Antibody recognition of a bacterial STAS/SEC14 domain-containing protein

The surface covered by this antibody Fv centred on a strand at the amino terminus of its target, a bacterial STAS/SEC14 domain-containing protein, and extended to a nearby helix and neighbouring strands and loops. Nothing was measured in the laboratory: all structures and binding effects were predicted by computation.

Target sequence: MKIIQLSYGTIILLEENIAEVIINEGVVMDIAMIDHYHDVLKSNLKAPFSLLINKKFSYTYDFYAQRNLATLKEIVAMAVVAYNKMASMSTEVLEKLPRPTEWHLKIFSDREEALKWLRHEQEAHDNKKD

Starting antibody: VH: EVQLVQSGAEVKKPGSSVKVSCKASGGTFRKYAYSWVRQAPGQGLEWMGVIIPAPGTANYAQKFQGRVTITADESTSTAYMELSSLRSEDTAVYYCARPPSEFLSIESLVYWGQGTLVTVSS VL: NFMLTQPHSVSESPGKTVTISCTRSSGSDIIVLVQWYQQRPGSAPTTVIYDDDERPSGVPDRFSGSIDSSSNSASLTISGLKTEDEADYYCQSSDIYEKHAVFGGGTKLTVL

Computed backbone of the complex, before any changes:
């Protein structure tokens, strides 16, 4: 298991094409952080890849970051683990914002269920390309 | 060639502040993590904190929280560590260090500065 | 918070192999993301291992790093010992959620 520690979060490489993302408590993600975060993903994962967004801590996005988050073509699917209604509702609002790319996203309350779904979606996508 | 060149030795009085610089070359300054590590005479290494200039985010060891400020100046490719309210126990060599890659962990320190001796005495 | 425990000193003869241990004190959290630094007197540290088992450019392959999850420890192994390997060696690991890097107390390697 390989871990990438950042000043604003942690990325855990679960598989060559699947990463878990945990952002630090109280962070307000901005454009510079989003740009850096996307570059870290691309440099460390075999494209195309999927993301487990584990909302273990409370964090937010500024206006421009919300519109630029997860716009990478390389993303197959995102599973979001939300441990309370506020986190799940804020994720639903974020999902509805207009973006240049569509998200393939599902919200879970359990990490292991989220990871199981995410692995299935990644594997299904890989099989279509074969 | 990657180089981290630090500012010269300093002698400080208790209660004052010191600001140590770390000028980086060999790569894209703004995206590398720059960590600060100190070593008191005859003692081991002690982590102080880190910054990634592009996001501008810094993390500090709890021991130094409230006394340390780590900053970066992209225009001069220089990282800074400022330690305030100096005590005699802060006498140490201060090192900056960075990872081998922009996209590896902030603690994967491979390139080290030469060190800056800060002496705190009355 | 956690601690990393290293032996205070180790010694071995030229040409032999030495292993320096680094054990994490916390019972529930696994040691991860281990670096090893070499420091000669009066000099800045240099890195011999990063990210558990990676060697920086210029570090000979007789230096190797490993993790033992069952004992919650890391090891630096130096084979074919040379007199120039005589130095202090520090391990480092971190708490992945608190962004808290920790150094071990250091090990003095003597090559006799």
């Amino acid at each position: 298991m390989k871990i990438i520690q950042l000043s604003y979060g942690t990325i855990i490489l679960l598989e060559e094409n699947i990463a878990e993302v945990i952002i630090n408590e109280g962070v307000v993600m901005d454009i510079a952080m989003i740009d850096h975060y996307h570059d870290v993903l691309k440099s460390n994962l075999k494209a195309p890849f999927s993301l487990l967004i584990n909302k273990k801590f409370s964090y937010t996005y500024d206006f421009y970051a919300q519109r630029n988050l997860a716009t990478l073509k390389e993303i197959v699917a995102m599973a979001v683990v939300a441990y309370n209604k506020m986190a799940s509702m804020s994720t639903e609002v974020l999902e509805k914002l207009p973006r240049p790319t569509e998200w393939h996203l599902k919200i879970f309350s359990d990490r292991e269920e989220a990871l199981k779904w995410l692995r299935h979606e990644q594997e299904a996508h890989d099989n279509k390309k074969d | 060639e990657v180089q981290l060149v630090q500012s010269g030795a300093e002698v400080k009085k208790p209660g004052s502040s010191v600001k140590v610089s770390c000028k980086a070359s060999g790569g894209t300054f703004r995206k590398y993590a720059y960590s600060w590590v100190r070593q008191a005479p005859g003692q081991g290494l002690e982590w102080m904190g880190v910054i990634i200039p592009a996001p501008g985010t810094a993390n500090y060891a709890q021991k130094f929280q409230g006394r340390v400020t780590i900053t970066a100046d992209e225009s001069t490719s220089t990282a800074y560590m400022e330690l305030s309210s100096l005590r005699s126990e802060d006498t140490a060599v201060y090192y900056c260090a960075r990872p081998p890659s922009e996209f590896l962990s902030i603690e994967s320190l491979v390139y080290w500065g030469q060190g800056t001796l800060v002496t705190v005495s009355s | 918070n956690f601690m990393l425990t290293q032996p205070h000193s180790v010694s071995e003869s030229p040409g032999k192999t030495v292993t320096i241990s680094c054990t994490r004190s916390s019972g529930s959290d696994i040691i991860v993301l281990v670096q090893w630094y070499q420091q000669r007197p009066g000099s800045a540290p240099t890195t011999v291992i990063y990210d558990d088992d990676e060697r920086p450019s210029g570090v000979p392959d007789r230096f190797s790093g490993s993790i033992d999850s069952s004992s919650n420890s890391a090891s630096l192994t130096i084979s074919g010992l040379k007199t120039e390997d005589e130095a202090d060696y520090y391990c480092q690991s971190s708490d992945i959620y608190e962004k808290h890097a920790v150094f071990g107390g250091g090990t003095k390697l003597t090559v006799l």

Residues are numbered sequentially along each chain, not by an antibody convention. In the starting model, the third heavy-chain loop hydrogen-bonded to the strand at target I3 and Q5 and reached the helix at target D39, V40 and S43. The light-chain loops also gathered around target I3 and Q5.

The first mutant combined heavy-chain N59Q + light-chain L33F + light-chain Y97R. The asparagine had rested against target S7, the leucine against Q5, and the tyrosine against I22, K56 and F57. This mutant scored far below the starting design and yielded no reliable model of the complex. Arginine may have been a poor substitute for a ring lying among nonpolar groups and beside a lysine, although either other mutation could have contributed.

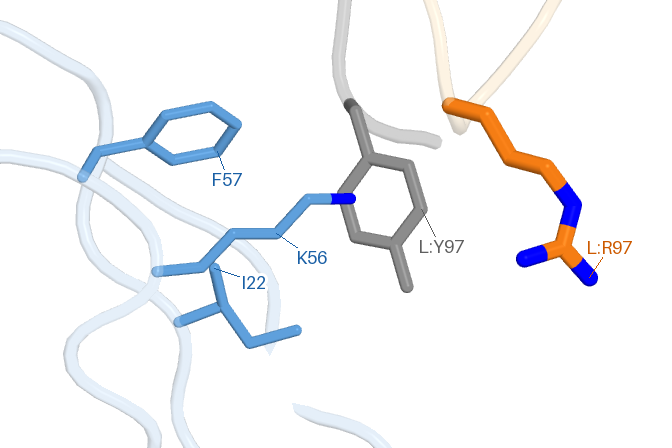
Light-chain Y97R is shown with target I22, K56 and F57, with the old side chain in gray, the new one in orange and target residues in blue. Dashes in these pictures mark polar contacts in a single prediction; the text goes by what most predictions agree on, which may be fewer bonds.

Heavy-chain A54I + E102D + L104A was also made from the starting design. A54 had lacked a steady partner, E102 had grazed target H36, and L104 had only brushed target K2, I4 and N44. The combination scored far above the start and became the best design so far. In a shifted pose, the D102 backbone hydrogen-bonded to target H36, while I54 lightly touched target M33 and A104 grazed target Q5 and L6. Heavy-chain F103 gained packing against target H36, though heavy-chain P55 and T57 lost contacts. Shortening two side chains may have let the third heavy-chain loop settle more comfortably between strand and helix, but no single mutation could be credited.

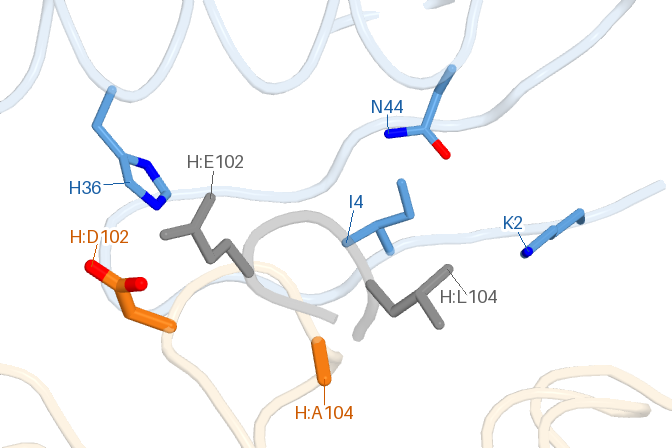
Heavy-chain L104A and E102D are shown with target K2, I4, H36 and N44.

On that background came heavy-chain S105I + heavy-chain I106V + light-chain L33T. S105 and the backbone of I106 had both hydrogen-bonded to the backbone of target Q5. I106 had also packed against target Q5 and L6, and L33 against target I3 and Q5. The result scored far below the best design so far. The antibody moved: I105 lay against target Q5 and L6 and T33 hydrogen-bonded to target Q5, but V106 made no lasting contact. Losing both bonds to the strand's backbone probably outweighed these gains.

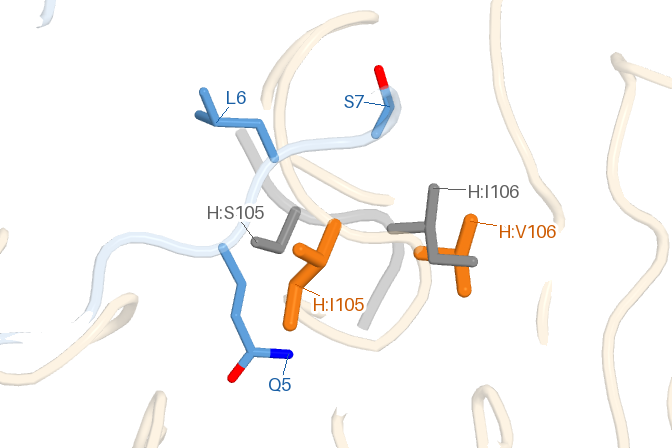
Heavy-chain S105I and I106V appear with target Q5, L6 and S7, with the old binder laid onto the new pose.

The next mutant carried heavy-chain I54R + heavy-chain F103S + light-chain K99N. The isoleucine had grazed target M33, the phenylalanine had covered H36, D39 and V40, and the lysine had touched Q5 and hydrogen-bonded to N24. It scored far below the best design so far, and its placement on the target was uncertain. Removing the broad aromatic contact with the helix was a plausible cause, though it was not tested alone.

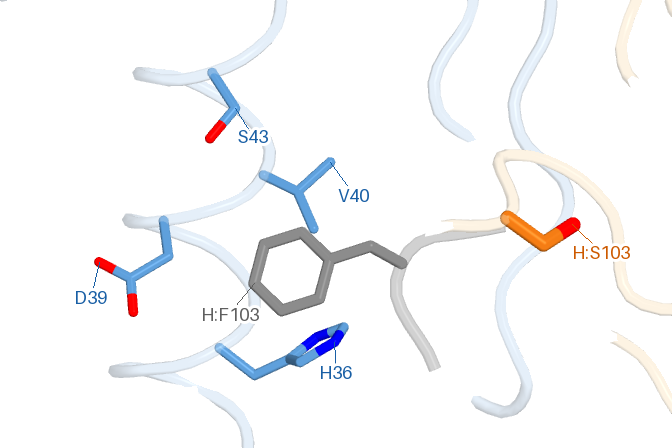
Heavy-chain F103S is laid onto the earlier pose beside target H36, D39, V40 and S43.

Heavy-chain D102R + S105V + I106S changed residues that had hydrogen-bonded to the target, the first to H36 and the others to Q5. Scoring far below the best design so far, it gave no dependable pose. Valine lacks serine's hydroxyl, and serine lacks isoleucine's nonpolar bulk, so the mutations may have removed both a hydrogen bond and packing along the strand.

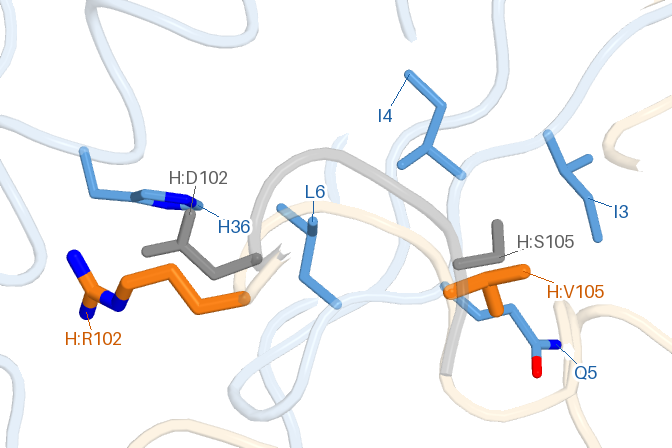
Heavy-chain D102R and S105V are laid onto the earlier pose with target I3, I4, Q5, L6 and H36.

In light-chain I30M + D52Q + K99L, the isoleucine had packed against target M1, the aspartate had brushed K2, and the lysine had contacted Q5 and N24. This mutant scored below the best design so far. M30 and Q52 only grazed target M1, while L99 lay against target Q5 and S7 without the hydrogen bond to N24. Looser packing at the target's amino terminus may have mattered, but the contacts did not single out a cause.

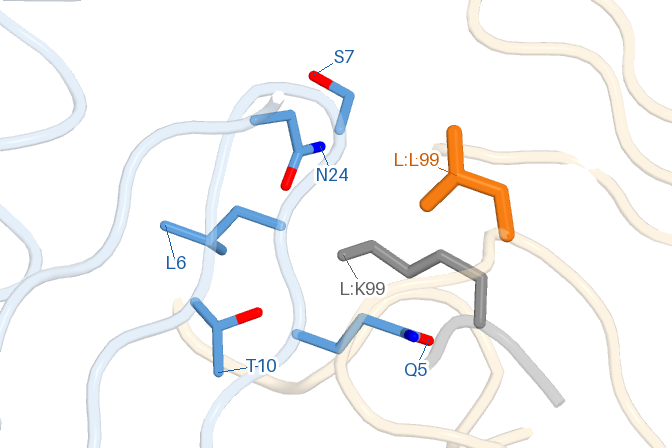
Light-chain K99L is shown with target Q5, L6, S7, T10 and N24.

Light-chain K99P altered only that lysine, which had packed against target Q5 and hydrogen-bonded to N24. It scored above the best design so far and was carried forward. Proline kept the Q5 contact and gave up the hydrogen bond. Elsewhere, heavy-chain I54 gained a backbone hydrogen bond to target S7 and packing against H36, and heavy-chain P55 met target M33, although some contacts with target Q5 and M1 disappeared. Proline restricts backbone rotation and may have held the light-chain loop in a shape that seated the whole antibody better.

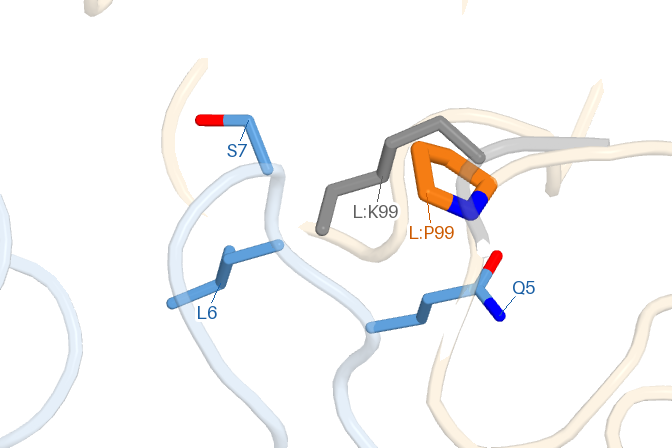
Light-chain K99P appears with target Q5, L6 and S7, with the old binder laid onto the new pose.

Heavy-chain I52Y + heavy-chain F103I + light-chain S94T followed. I52 had rested on target S7, F103 had spanned target H36, D39, V40 and S43 with a backbone hydrogen bond to N44, and S94 had skimmed target Q5. The mutant scored far below the best design so far and could not be placed with confidence. Isoleucine is nonpolar but may not have replaced a flat ring against the helix, and the larger tyrosine could also have crowded target S7.

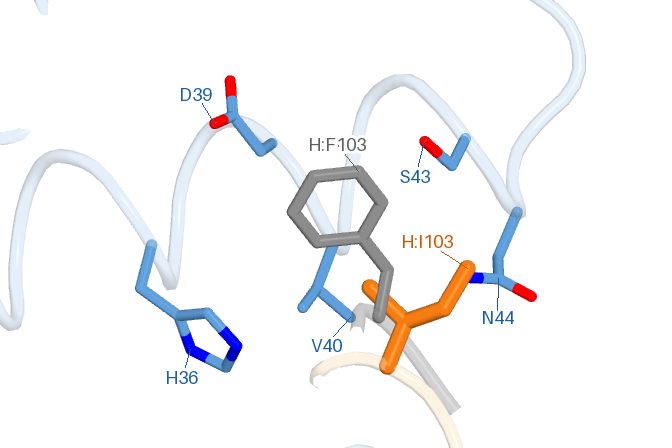
Heavy-chain F103I is shown with target H36, D39, V40, S43 and N44.

Heavy-chain D102Y replaced a residue that had engaged target H36 through its backbone. On its own, this mutation scored far below the best design so far, leaving no trustworthy pose. The side chain therefore mattered even though the hydrogen bond did not use it. A bulky, rigid ring perhaps disturbed the loop's shape or its approach to the helix.

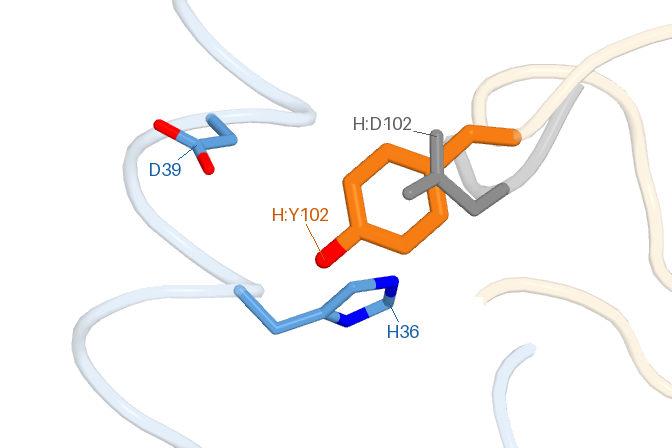
Heavy-chain D102Y is shown with target H36 and D39.

Another mutant joined heavy-chain S105L + light-chain L33S + light-chain Y97Q. The serine had hydrogen-bonded to the backbone of target I3 and Q5, the leucine had packed against the same residues, and the tyrosine had covered I22, K56 and F57. It scored far below the best design so far, with no well-defined complex. Loss of the hydroxyl at the strand may have been enough, and reduced light-chain packing could have added to the cost.

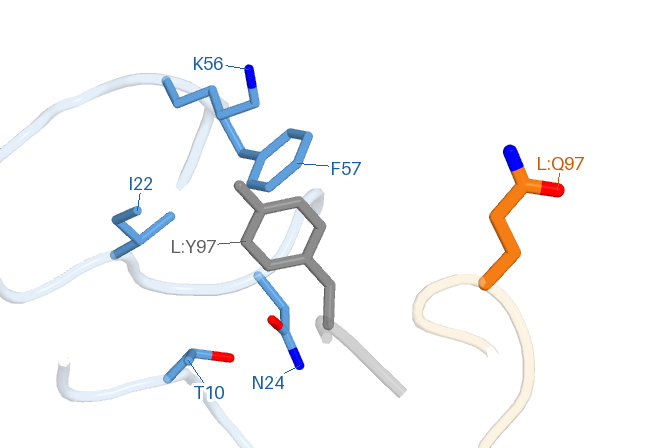
Light-chain Y97Q is laid onto the earlier pose with target T10, I22, N24, K56 and F57.

Heavy-chain I54S + heavy-chain S105L + light-chain L33D again changed those two partners of target I3 and Q5, along with I54, which had packed against target A32, M33 and H36. The combination scored far below the best design so far and produced no reliable pose. Besides sharing S105L with the preceding mutant, it put polar groups where nonpolar side chains had packed, which probably made burial less favorable.

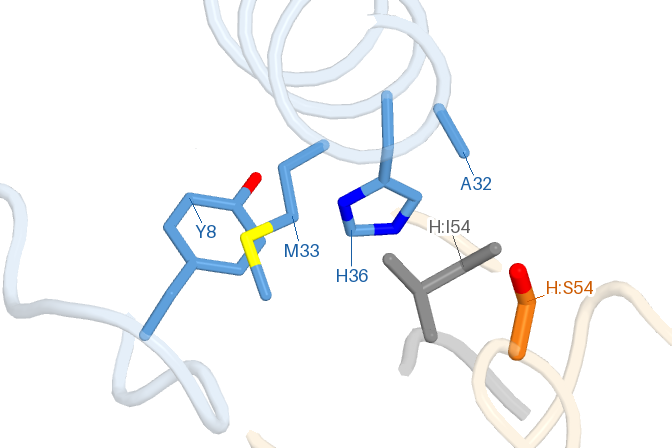
Heavy-chain I54S is laid onto the earlier pose with target Y8, A32, M33 and H36.

In heavy-chain I54Q + heavy-chain D102R + light-chain I96V, both heavy-chain residues had contacted the helix, while I96 had touched target I3 and made a backbone hydrogen bond to T10. This mutant scored far below the best design so far. R102 added a salt bridge to target D39, and V96 kept its partners and added a backbone hydrogen bond to target Q5. However, Q54 touched only target A32, and heavy-chain F103 lost its contacts with target H36 and N44. The new charge pair apparently did not compensate for poorer seating on the helix.

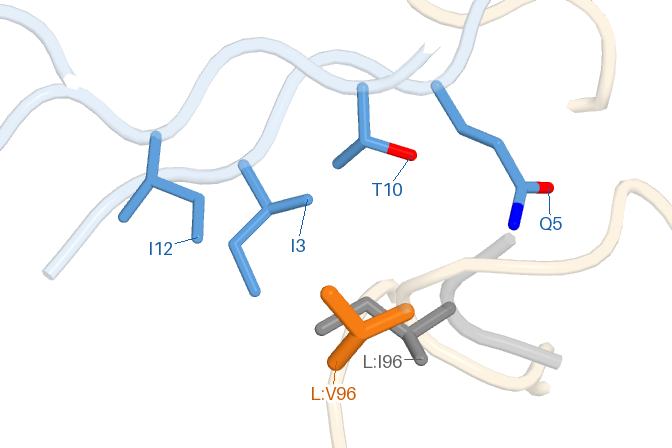
Light-chain I96V is shown with target I3, Q5, T10 and I12.

Heavy-chain I106G removed a side chain that had lain against target L6 and S7 while its backbone paired with that of target Q5. The mutant scored far below the best design so far, and no pose could be trusted. Glycine can make the same backbone bond, so the likely costs were lost packing and a more flexible loop.

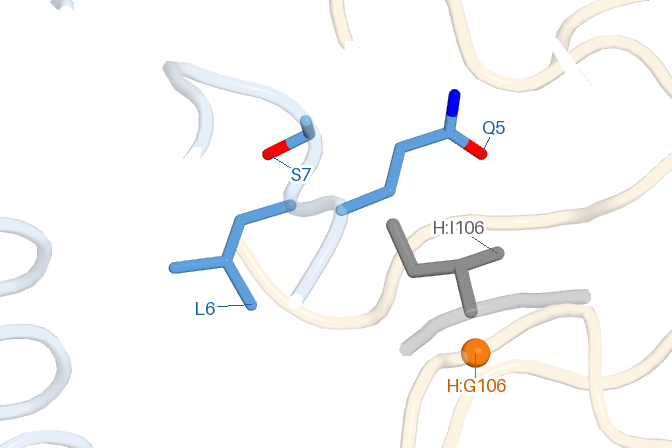
Heavy-chain I106G is laid onto the earlier pose with target Q5, L6 and S7.

Heavy-chain S105Y + light-chain L33Y + light-chain D51N replaced two residues that had contacted target I3 and Q5 and an aspartate that had grazed target K2. Together they scored far below the best design so far, without a dependable model of the complex. Two added aromatic rings probably demanded more room than the strand allowed.

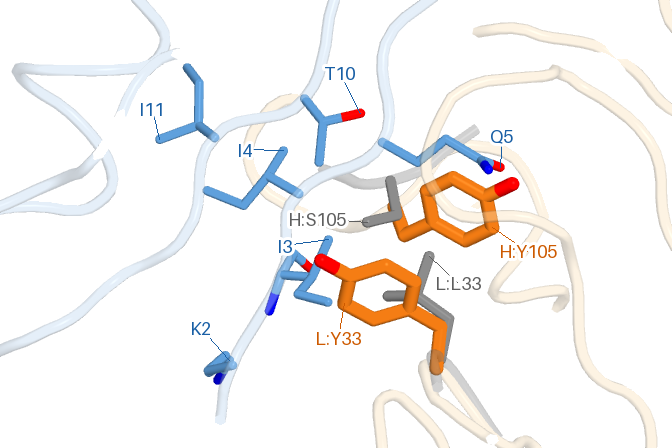
Light-chain L33Y and heavy-chain S105Y are laid onto the earlier pose with target K2, I3, I4, Q5, T10 and I11.

Heavy-chain D102Q returned to the residue whose backbone had hydrogen-bonded to target H36. It scored above the best design so far and was kept. That bond persisted and light-chain I96 lost its packing against target I3, so the contacts did not explain the gain. A neutral, flexible side chain may have eased repulsion from target D39 without the bulk of tyrosine or arginine.

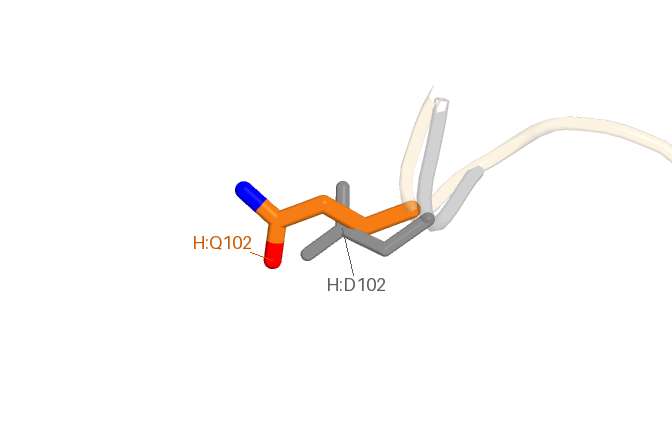
Heavy-chain D102Q is shown with no target residue close enough to be drawn.

Heavy-chain S105L was then made alone, replacing the serine that had hydrogen-bonded to the backbone of target I3 and Q5. It scored far below the best design so far and gave no reliable pose. Leucine is larger and has no hydroxyl, so crowding and lost hydrogen bonds were both likely causes. This mutation could have accounted for much of the decline in the earlier mutants that contained it.

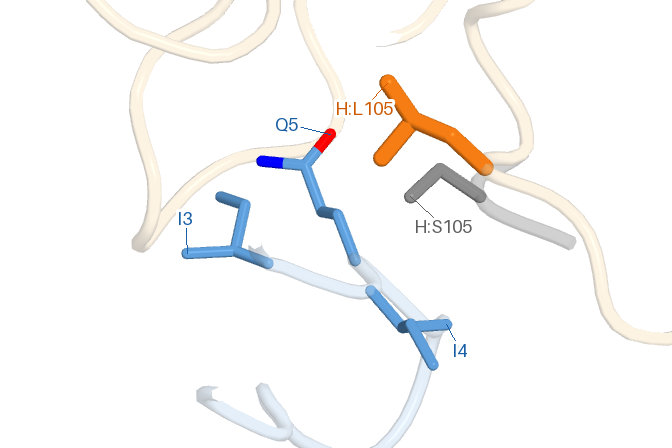
Heavy-chain S105L is laid onto the earlier pose with target I3, I4 and Q5.

The best design overall carried heavy-chain A54I + E102Q + L104A and light-chain K99P relative to the start. It scored far above the starting design, and its interface was predicted with confidence.

Final antibody: VH: EVQLVQSGAEVKKPGSSVKVSCKASGGTFRKYAYSWVRQAPGQGLEWMGVIIPIPGTANYAQKFQGRVTITADESTSTAYMELSSLRSEDTAVYYCARPPSQFASIESLVYWGQGTLVTVSS VL: NFMLTQPHSVSESPGKTVTISCTRSSGSDIIVLVQWYQQRPGSAPTTVIYDDDERPSGVPDRFSGSIDSSSNSASLTISGLKTEDEADYYCQSSDIYEPHAVFGGGTKLTVL

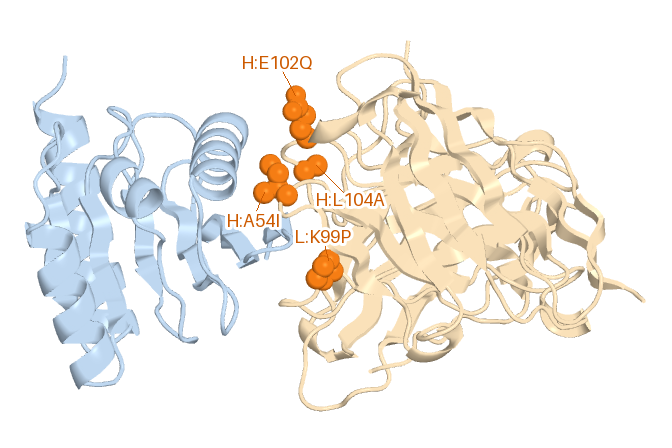
The final complex is shown with the target in pale blue, the binder in pale orange and the side chains that differ from the start as orange spheres.

The predictions favored a binder that paired with the target's amino-terminal strand while covering the adjacent helix. At the strand, they called for a small hydroxyl-bearing residue at heavy-chain 105 and a substantial nonpolar one at heavy-chain 106, both supported by single mutations. At the helix, they favored neutral, flexible glutamine at heavy-chain 102. Combined mutations also pointed, less directly, to phenylalanine at heavy-chain 103, alanine at 104 and isoleucine at 54.

On the light-chain side, proline was preferred to lysine at position 99 beside target Q5. The best design retained light-chain L33 against target I3 and Q5 and light-chain Y97 against target I22, K56 and F57, while light-chain D53 and E54 formed salt bridges with target K2. The predictions argued most clearly against enlarging heavy-chain S105, stripping the side chain from heavy-chain I106 or placing tyrosine at heavy-chain 102, and they suggested caution in trading helix packing for a new salt bridge.